Side-chain requirements of an antibody binding site on TusD

The surface of the sulfurtransferase TusD from Sodalis glossinidius that this antibody Fv covers is centred on a largely hydrophobic helix near the C-terminus, together with the loop and strand that follow it. All structures and effects on binding described here come from computation, not experiment.

Target sequence: MSLDYCLMVTGPAYGNQRASSALQFARALLECGHRLGTVFFYQDGVHNANRLSAPAGDEVDLVRAWHELAQQHQVALHVCAAAALRRGVTDALQASLLKRSGENLQPGFELSGLGSLVQAALGCDRFIQF

Starting design: VH: QVQLVESGGGVVRPGRSLRLSCAASGFTISDSFMNWVRQAPGKGLEWVAYIVPGTGKKYYRDSVKGRFTISRDDSKNTLYLQMNSLRTEDTAVYYCARIDVTDDSNEIPTWGMDVWGLGTTVTVSS VL: DIVMTQSPLSLSVTPGEPASISCRSSQSLYGVLNEYALDWYLQKPGHSPQLLIYLVSNRFSGVPDRFSGSGSGTEYTLKISRVEAEDVGVYYCMQNLNKPYTFGQGTKLEIK

Structure prediction before any mutation:
């Protein structure tokens, strides 16, 4: 039976294993024939969307891995705008409005509000938090 | 002014069908979770079904699954409930209600049913 | 299905006195945004329901500050600090964590 999943990621790309566990889970559910509509990055999870991250040589590039997952499977990658801006992750529009010198949001990610998270969670069959 | 107006209720015999309508004004129904909630005479509230914004994915309580169909016509801004194979226990006032999750900038979005219609009465009896 | 159980099912209150309504869920309502998915509704006599409180403790627009909600896990409370005549009706808690969404049985509030 195919189910619609939504994931929320609160762990950063590096420093613990919550984000890497979420990515592994996302890949597994897709391999089992389920659908993944949205991954929502909240709190420290917004760092998964920072394209300026430079992983150590022995670490997985999770920022790039999320982007690739989204392209391959048409997964929406939403990032809490408030949490992202507080932590120095921004797109071109917000950087301009805040008079910052540049943007660092990885392609494939989109800044959104908490209403977007609630809408995704209410509209799916399974909501899993990391 | 946000408003919901139900219609289509009536008296029918068991096994028959009715279609309820809920006309929305002041907002776009495809942007909200639209619900049917019913209340049998002298009883409490019972959630029946809702339709997800955008995609239109539908969810039902088990007792109506396979008999009732929720739908919306976005061009008419109208929600529907097609009720087939009606039973006496389906007798109730039927309300449509909105869950509004449209402001992505809110710190704490509203999750509750913030707008309700006045209801339309369905009576299923021999 | 998550079962919502209210107590008391009926209460009579002298105007100006406090009232308290309890709601218990068959499982924790902890969910999205680290909030508990519990709402309170009031249905005044002859009217459709109206939202009072969402996410345990947030008053909906236009709801007087004499209404307050609290709770966590499986136990929730709606309090009215000073009951007024306009508060008469049936109060329902509802969970919207899991489909099917479910209501408590209702608590009828009357004025003595």
């Amino acid at each position: 039976m195919s189910l619609d999943y939504c994931l929320m990621v609160t762990g950063p790309a590096y420093g613990n294993q919550r984000a890497s566990s979420a990515l592994q889970f996302a890949r597994a559910l897709l391999e089992c024939g389920h659908r993944l509509g949205t991954v929502f990055f909240y709190q420290d999870g917004v760092h998964n969307a920072n394209r300026l991250s430079a992983p150590a040589g022995d670490e997985v590039d999770l920022v790039r891995a999320w982007h690739e997952l989204a392209q391959q499977h048409q997964v929406a990658l939403h990032v809490c705008a408030a949490a992202a801006l507080r932590r120095g992750v921004t797109d071109a529009l917000q950087a301009s409005l805040l008079k910052r010198s540049g943007e660092n949001l990885q392609p494939g990610f989109e800044l959104s509000g908490l209403g977007s998270l609630v809408q995704a969670a209410l509209g799916c069959d399974r909501f899993i938090q990391f | 002014q946000v408003q919901l107006v139900e219609s289509g209720g009536g008296v029918v015999r068991p096994g028959r069908s009715l279609r309820l309508s809920c006309a929305a004004s002041g907002f776009t129904i495809s942007d909200s979770f639209m619900n049917w909630v019913r209340q049998a005479p002298g009883k409490g509230l019972e959630w029946v079904a809702y339709i997800v914004p955008g995609t239109g994915k539908k969810y039902y309580r088990d007792s109506v699954k396979g008999r009732f169909t929720i739908s919306r016509d976005d061009s008419k801004n109208t929600l529907y409930l097609q009720m087939n194979s009606l039973r006496t226990e389906d007798t109730a006032v039927y309300y449509c209600a909105r869950i509004d999750v449209t402001d992505d900038s809110n710190e704490i979005p509203t999750w509750g049913m913030d707008v309700w219609g006045l209801g339309t009465t369905v009576t299923v009896s021999s | 299905d998550i079962v919502m159980t209210q107590s008391p099912l009926s209460l009579s209150v002298t105007p100006g006195e406090p009232a308290s309504i309890s709601c218990r869920s068959s499982q924790s309502l902890y969910g999205v945004l680290n909030e508990y998915a519990l709402d309170w509704y009031l249905q005044k006599p002859g009217h459709s329901p109206q939202l009072l409180i969402y996410l345990v403790s947030n008053r909906f627009s236009g709801v007087p500050d004499r209404f307050s909600g609290s709770g966590s896990g499986t136990e929730y409370t709606l309090k009215i600090s000073r009951v007024e005549a306009e508060d008469v009706g049936v109060y329902y808690c509802m969970q919207n964590l899991n489909k099917p969404y479910t209501f408590g049985q209702g608590t009828k509030l009357e004025i003595k």

Binder residues are marked HC (heavy chain) or LC (light chain) and numbered sequentially along each chain; unmarked residues belong to TusD. At the start, CDR-H3 and CDR-L1 cover Leu114, Leu117 and Val118 of the helix. HC Phe33 and CDR-H2 meet its far end around Leu122, and HC Lys57 forms salt bridges with Asp4 and Asp125. Each mutant is made from, and compared with, the best design so far, called the current lead.

The HC W111Q mutant is predicted to bind more tightly than the starting design and becomes the current lead. In CDR-H3, the tryptophan rests against Val118, whereas the glutamine only grazes Val118 and Leu122. CDR-L1 also shifts its contacts: LC Leu33 gains Tyr42, and both it and LC Val32 lose Val118. Removing the bulky ring may let the loops settle better, although the contacts alone do not explain the gain.

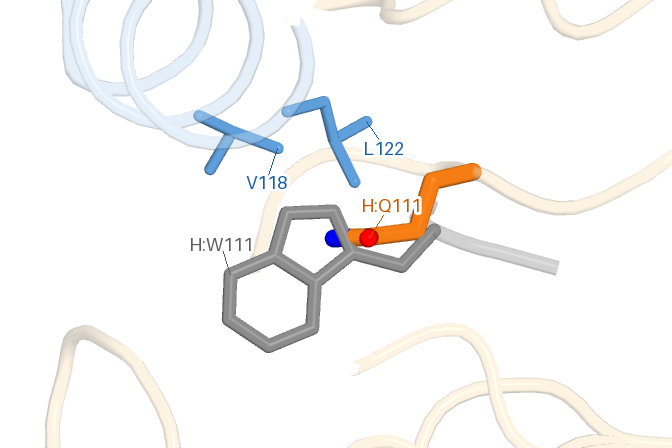
HC W111Q beside Val118 and Leu122, with the old side chain in gray, the new one in orange and target residues in blue. The close-ups each come from a single predicted structure, whose polar contacts are dashed; the text goes by what most predictions agree on, which may be fewer bonds.

Applied to the current lead, HC D103N/LC V32A is computed to be neutral and is not kept. HC Asp103 lies against Gly113 and hydrogen-bonds to the backbone of Leu114 and Gly115, while the asparagine holds Gly115 through its own backbone. The alanine at LC 32 still reaches Phe127. Both changes seem tolerated, unless their effects cancel.

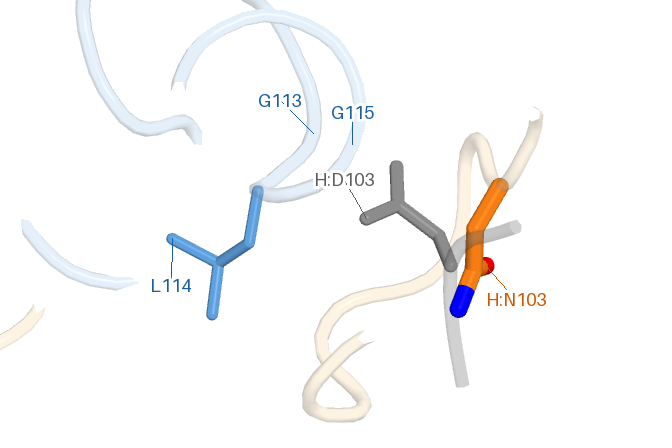
HC D103N with Gly113, Leu114 and Gly115 of the target.

LC V56A yields a binder expected to grip the target just as firmly as the current lead, which stays in place. Neither side chain at this CDR-L2 position makes lasting contact with TusD, so trimming it probably removes little of use.

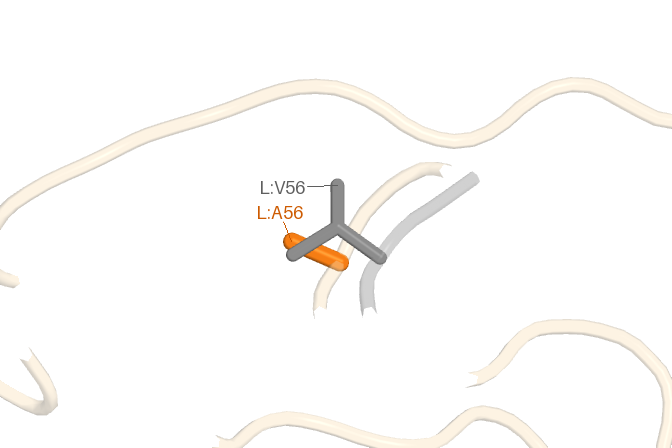
LC V56A, with no target residue near enough to be drawn.

What LC N96G does, in the model, is leave binding as it was, and the change is set aside. Asparagine and glycine alike only brush Leu122 from CDR-L3, which suggests that the amide contributes little.

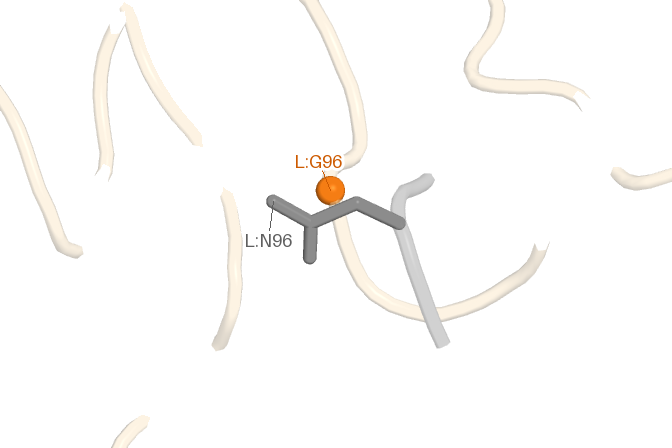
LC N96G, with no target residue within drawing range.

With HC D103R in place, predicted binding is about the same as for the current lead, so the aspartate stays. The arginine gives up the contacts with Gly113, Leu114 and Gly115 and finds no stable partner. An aspartate generally suits the exposed backbone amides at the start of a helix, yet even charge reversal has no evident cost here. Those bonds may be worth little, or new contacts, such as those of HC Tyr59 with Gly123, may compensate.

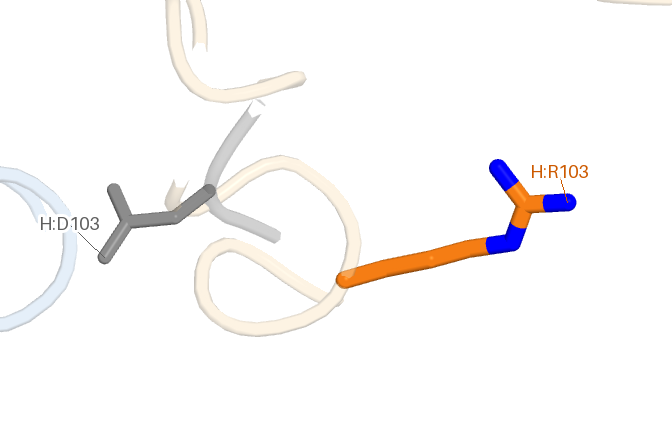
HC D103R, with the old binder superimposed on the new pose and no target residue close enough to be drawn.

The HC I99L change is predicted to leave the antibody better able to bind, and it is carried forward. The isoleucine in CDR-H3 has no persistent contact with TusD, while the leucine lightly touches Leu122. Moving the branch point outward may improve the fit near this hydrophobic residue or within the antibody itself, but so faint a contact is an incomplete explanation.

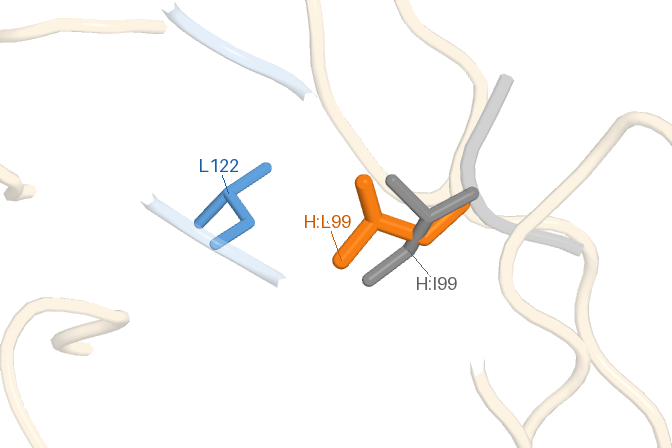
HC I99L next to Leu122 of the target.

Against the current lead, the LC K99R/Y101F mutant is modelled as binding slightly more tightly, and it takes over. In CDR-L3, the lysine hydrogen-bonds to the backbone of Leu122, and the arginine reaches that of Cys124 as well. The phenylalanine packs against Leu122, which the tyrosine only skims. A guanidinium group suits the free carbonyls at the end of a helix, and a ring without a hydroxyl suits a leucine, but the small gain cannot be assigned to either change.

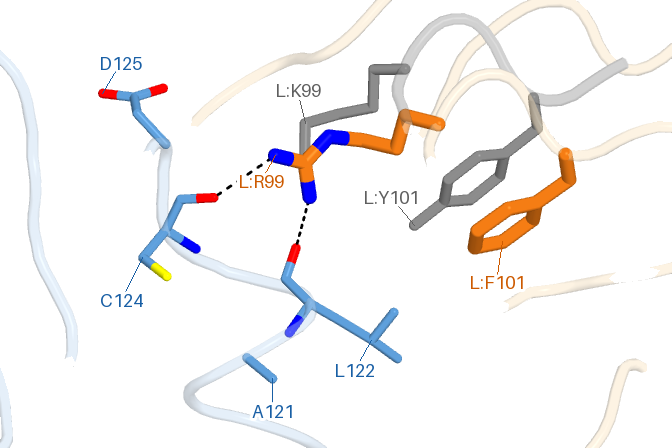
LC K99R/Y101F with Ala121, Leu122, Cys124 and Asp125.

Introduced into the current lead, HC N106F/LC N34Y favors binding in the prediction, and both changes are kept. HC Asn106 has no steady partner, whereas the phenylalanine lies on Ala81, Ala82 and Leu85, a nonpolar patch on another helix. LC Asn34 hardly reaches Gln43, whereas the tyrosine packs against Tyr42 and Gln43 and hydrogen-bonds to Gln129. HC Asp103 also gains bonds to Gly113 and Ser116. The rings plausibly help by widening the buried surface, though their separate shares are unknown.

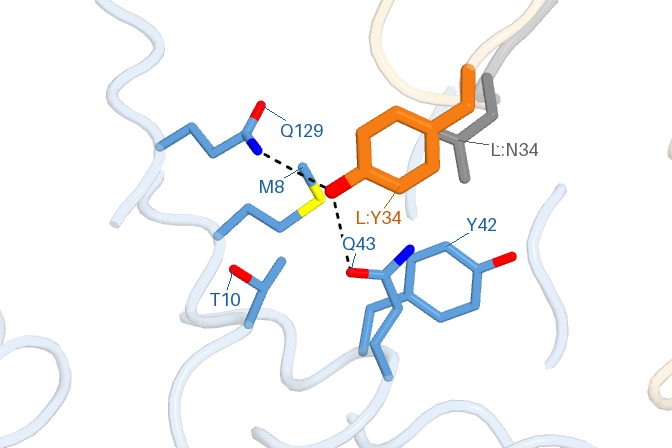
LC N34Y among Met8, Thr10, Tyr42, Gln43 and Gln129.

HC D103Q gives a binder predicted to hold the target as firmly as the current lead, and it is not adopted. The glutamine keeps the aspartate's bonds to the backbone of Gly115 and Ser116, loses Gly113 and gains a bond to Gln119, which HC Val101 in turn releases. With asparagine and arginine also tolerated, this position appears permissive despite its polar contacts.

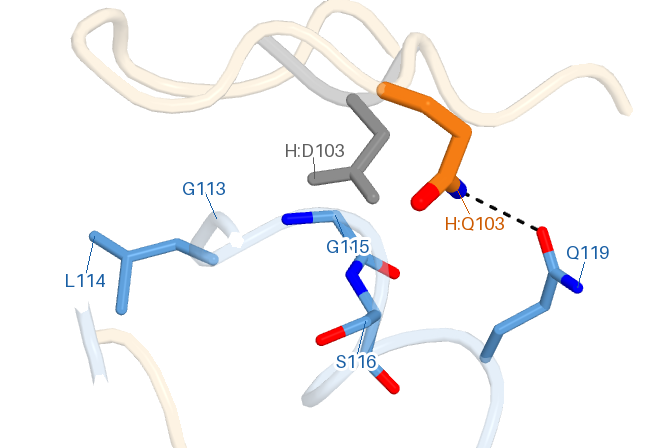
HC D103Q with Gly113, Leu114, Gly115, Ser116 and Gln119.

The computed effect of HC Y59T is to reduce binding greatly, and the tyrosine is retained. From CDR-H2, HC Tyr59 hydrogen-bonds to the Asp125 side chain and to the backbone of Cys124 and Asp125. Threonine also carries a hydroxyl but makes no lasting contact, presumably because it is too short. This target loop seems to need a polar group delivered at the reach of a tyrosine.

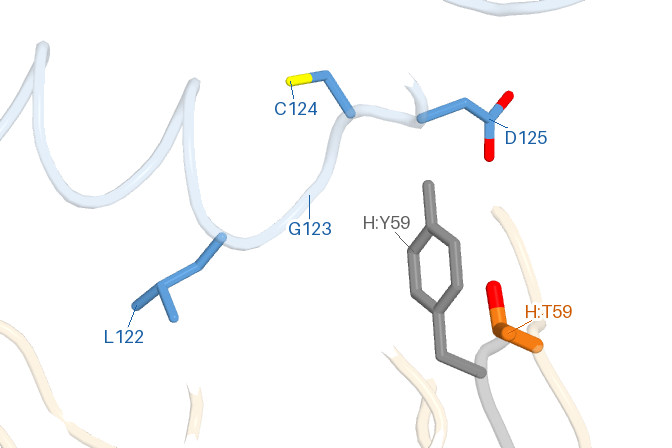
HC Y59T facing Leu122, Gly123, Cys124 and Asp125.

With HC F33T/V52N in place, modelled binding is far weaker than for the current lead, and the mutant is dropped. The phenylalanine's packing against Gln119 and Leu122 gives way to a threonine hydrogen bond with Gln119. The valine's contact with Gly123 is replaced by an asparagine that touches Leu122 and bonds to its backbone. HC Tyr59 also loses its backbone bonds. The new polar contacts probably fail to repay the lost nonpolar cover and the cost of shedding water, although neither change is tested alone.

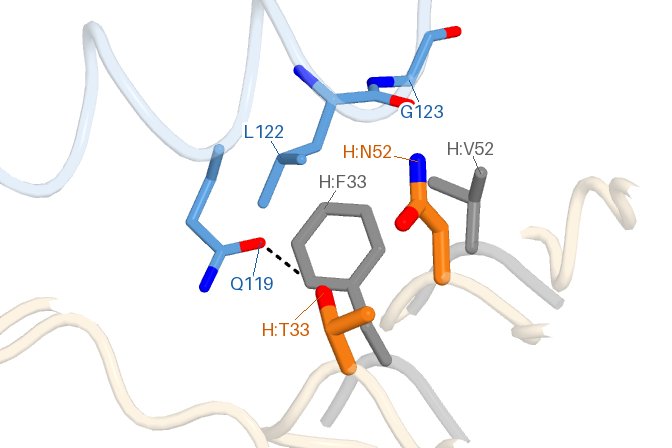
HC F33T/V52N around Gln119, Leu122 and Gly123.

The HC S105L mutant is expected to be slightly better able to bind, and it becomes the current lead. The serine sits at the edge of contact with Ala81, Ala82, Ser112 and Gly113, while the leucine settles against Ala81 and Ser112. It likely extends the nonpolar cover beside HC Phe106, although HC Asp103 loses its hold on Gly113.

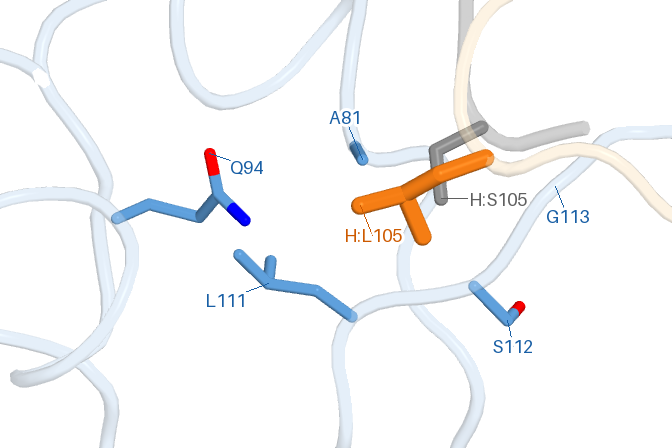
HC S105L with Ala81, Gln94, Leu111, Ser112 and Gly113.

Compared with the current lead, the HC Y50I mutant is predicted to bind more weakly and is discarded. The tyrosine hydrogen-bonds to the backbone of Leu122, which an isoleucine side chain cannot do. HC Tyr59 again loses its backbone bonds, and HC Lys57 no longer packs against Asp4, suggesting that HC Tyr50 also helps to seat the rest of CDR-H2.

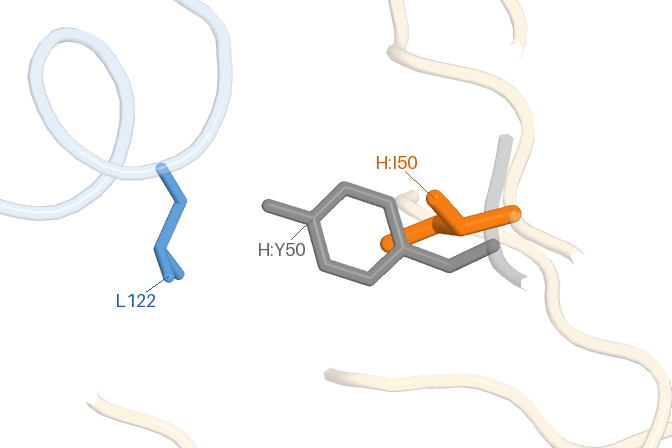
HC Y50I beside Leu122 of the target.

Applied to the current lead, HC T102S/L105Q disfavors binding in the model and is not carried forward. Threonine and serine both make only marginal contact with Gly115. The glutamine keeps the leucine's contact with Ala81 but not with Ser112, and HC Val101 and HC Asp103 lose hydrogen bonds to the helix. A polar side chain may suit this patch less well, but the lost threonine methyl could also unsettle CDR-H3.

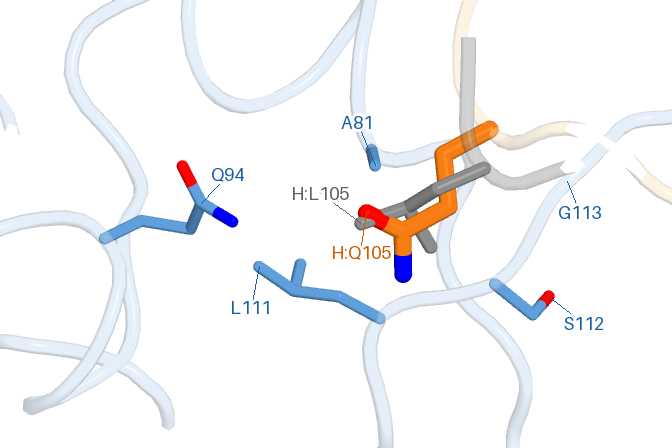
HC L105Q with Ala81, Gln94, Leu111, Ser112 and Gly113.

LC V32S yields a binder whose computed grip matches that of the current lead, so the valine stays. The valine contacts Leu117, Val118 and Phe127, and the serine contacts Met8, Leu117 and Phe127, while LC Tyr34 loses its Gln43 packing and Gln129 bond. Together with the earlier alanine, this suggests that several small side chains serve here.

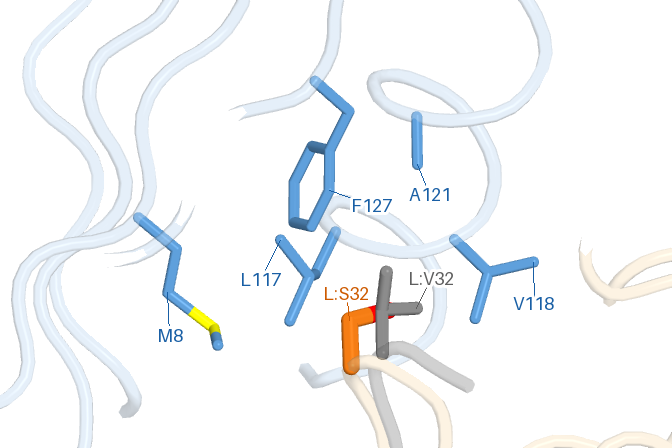
LC V32S among Met8, Leu117, Val118, Ala121 and Phe127.

The best design overall carries HC I99L/S105L/N106F/W111Q and LC N34Y/K99R/Y101F. It is predicted to bind far better than the starting design, and its interface is modelled with confidence.

Final design: VH: QVQLVESGGGVVRPGRSLRLSCAASGFTISDSFMNWVRQAPGKGLEWVAYIVPGTGKKYYRDSVKGRFTISRDDSKNTLYLQMNSLRTEDTAVYYCARLDVTDDLFEIPTQGMDVWGLGTTVTVSS VL: DIVMTQSPLSLSVTPGEPASISCRSSQSLYGVLYEYALDWYLQKPGHSPQLLIYLVSNRFSGVPDRFSGSGSGTEYTLKISRVEAEDVGVYYCMQNLNRPFTFGQGTKLEIK

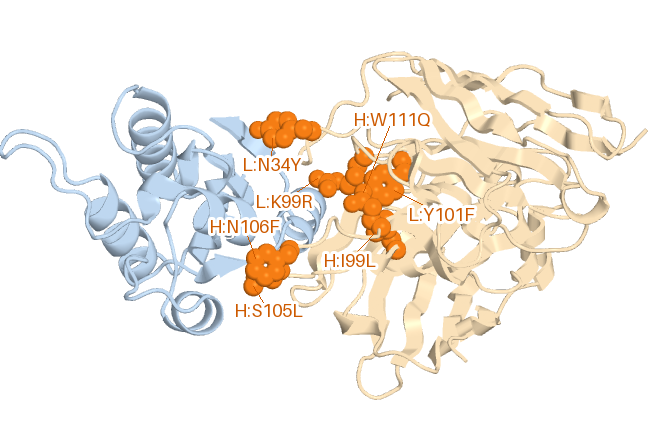
The final complex, with TusD in pale blue, the binder in pale orange and side chains that differ from the start as orange spheres.

The predictions favor a binder that holds the end of the helix and the following loop, from Leu122 to Asp125. This calls for tyrosines at HC 50 and HC 59 to supply hydrogen bonds, with HC Phe33 and HC Val52 providing nonpolar cover; LC Arg99 and LC Phe101 together add a little. At the edges of the site, the predictions favor the aromatic pair HC Phe106 and LC Tyr34, over Ala81, Ala82 and Leu85 and over Tyr42 respectively, and more mildly leucine at HC 105. Within CDR-H3 they prefer leucine to isoleucine at HC 99 and glutamine to tryptophan at HC 111. HC 103, LC 32, LC 56 and LC 96 accept the alternatives tried without benefit. The changes to avoid are shortening either CDR-H2 tyrosine, making HC 33 and HC 52 polar together, and pairing glutamine at HC 105 with serine at HC 102.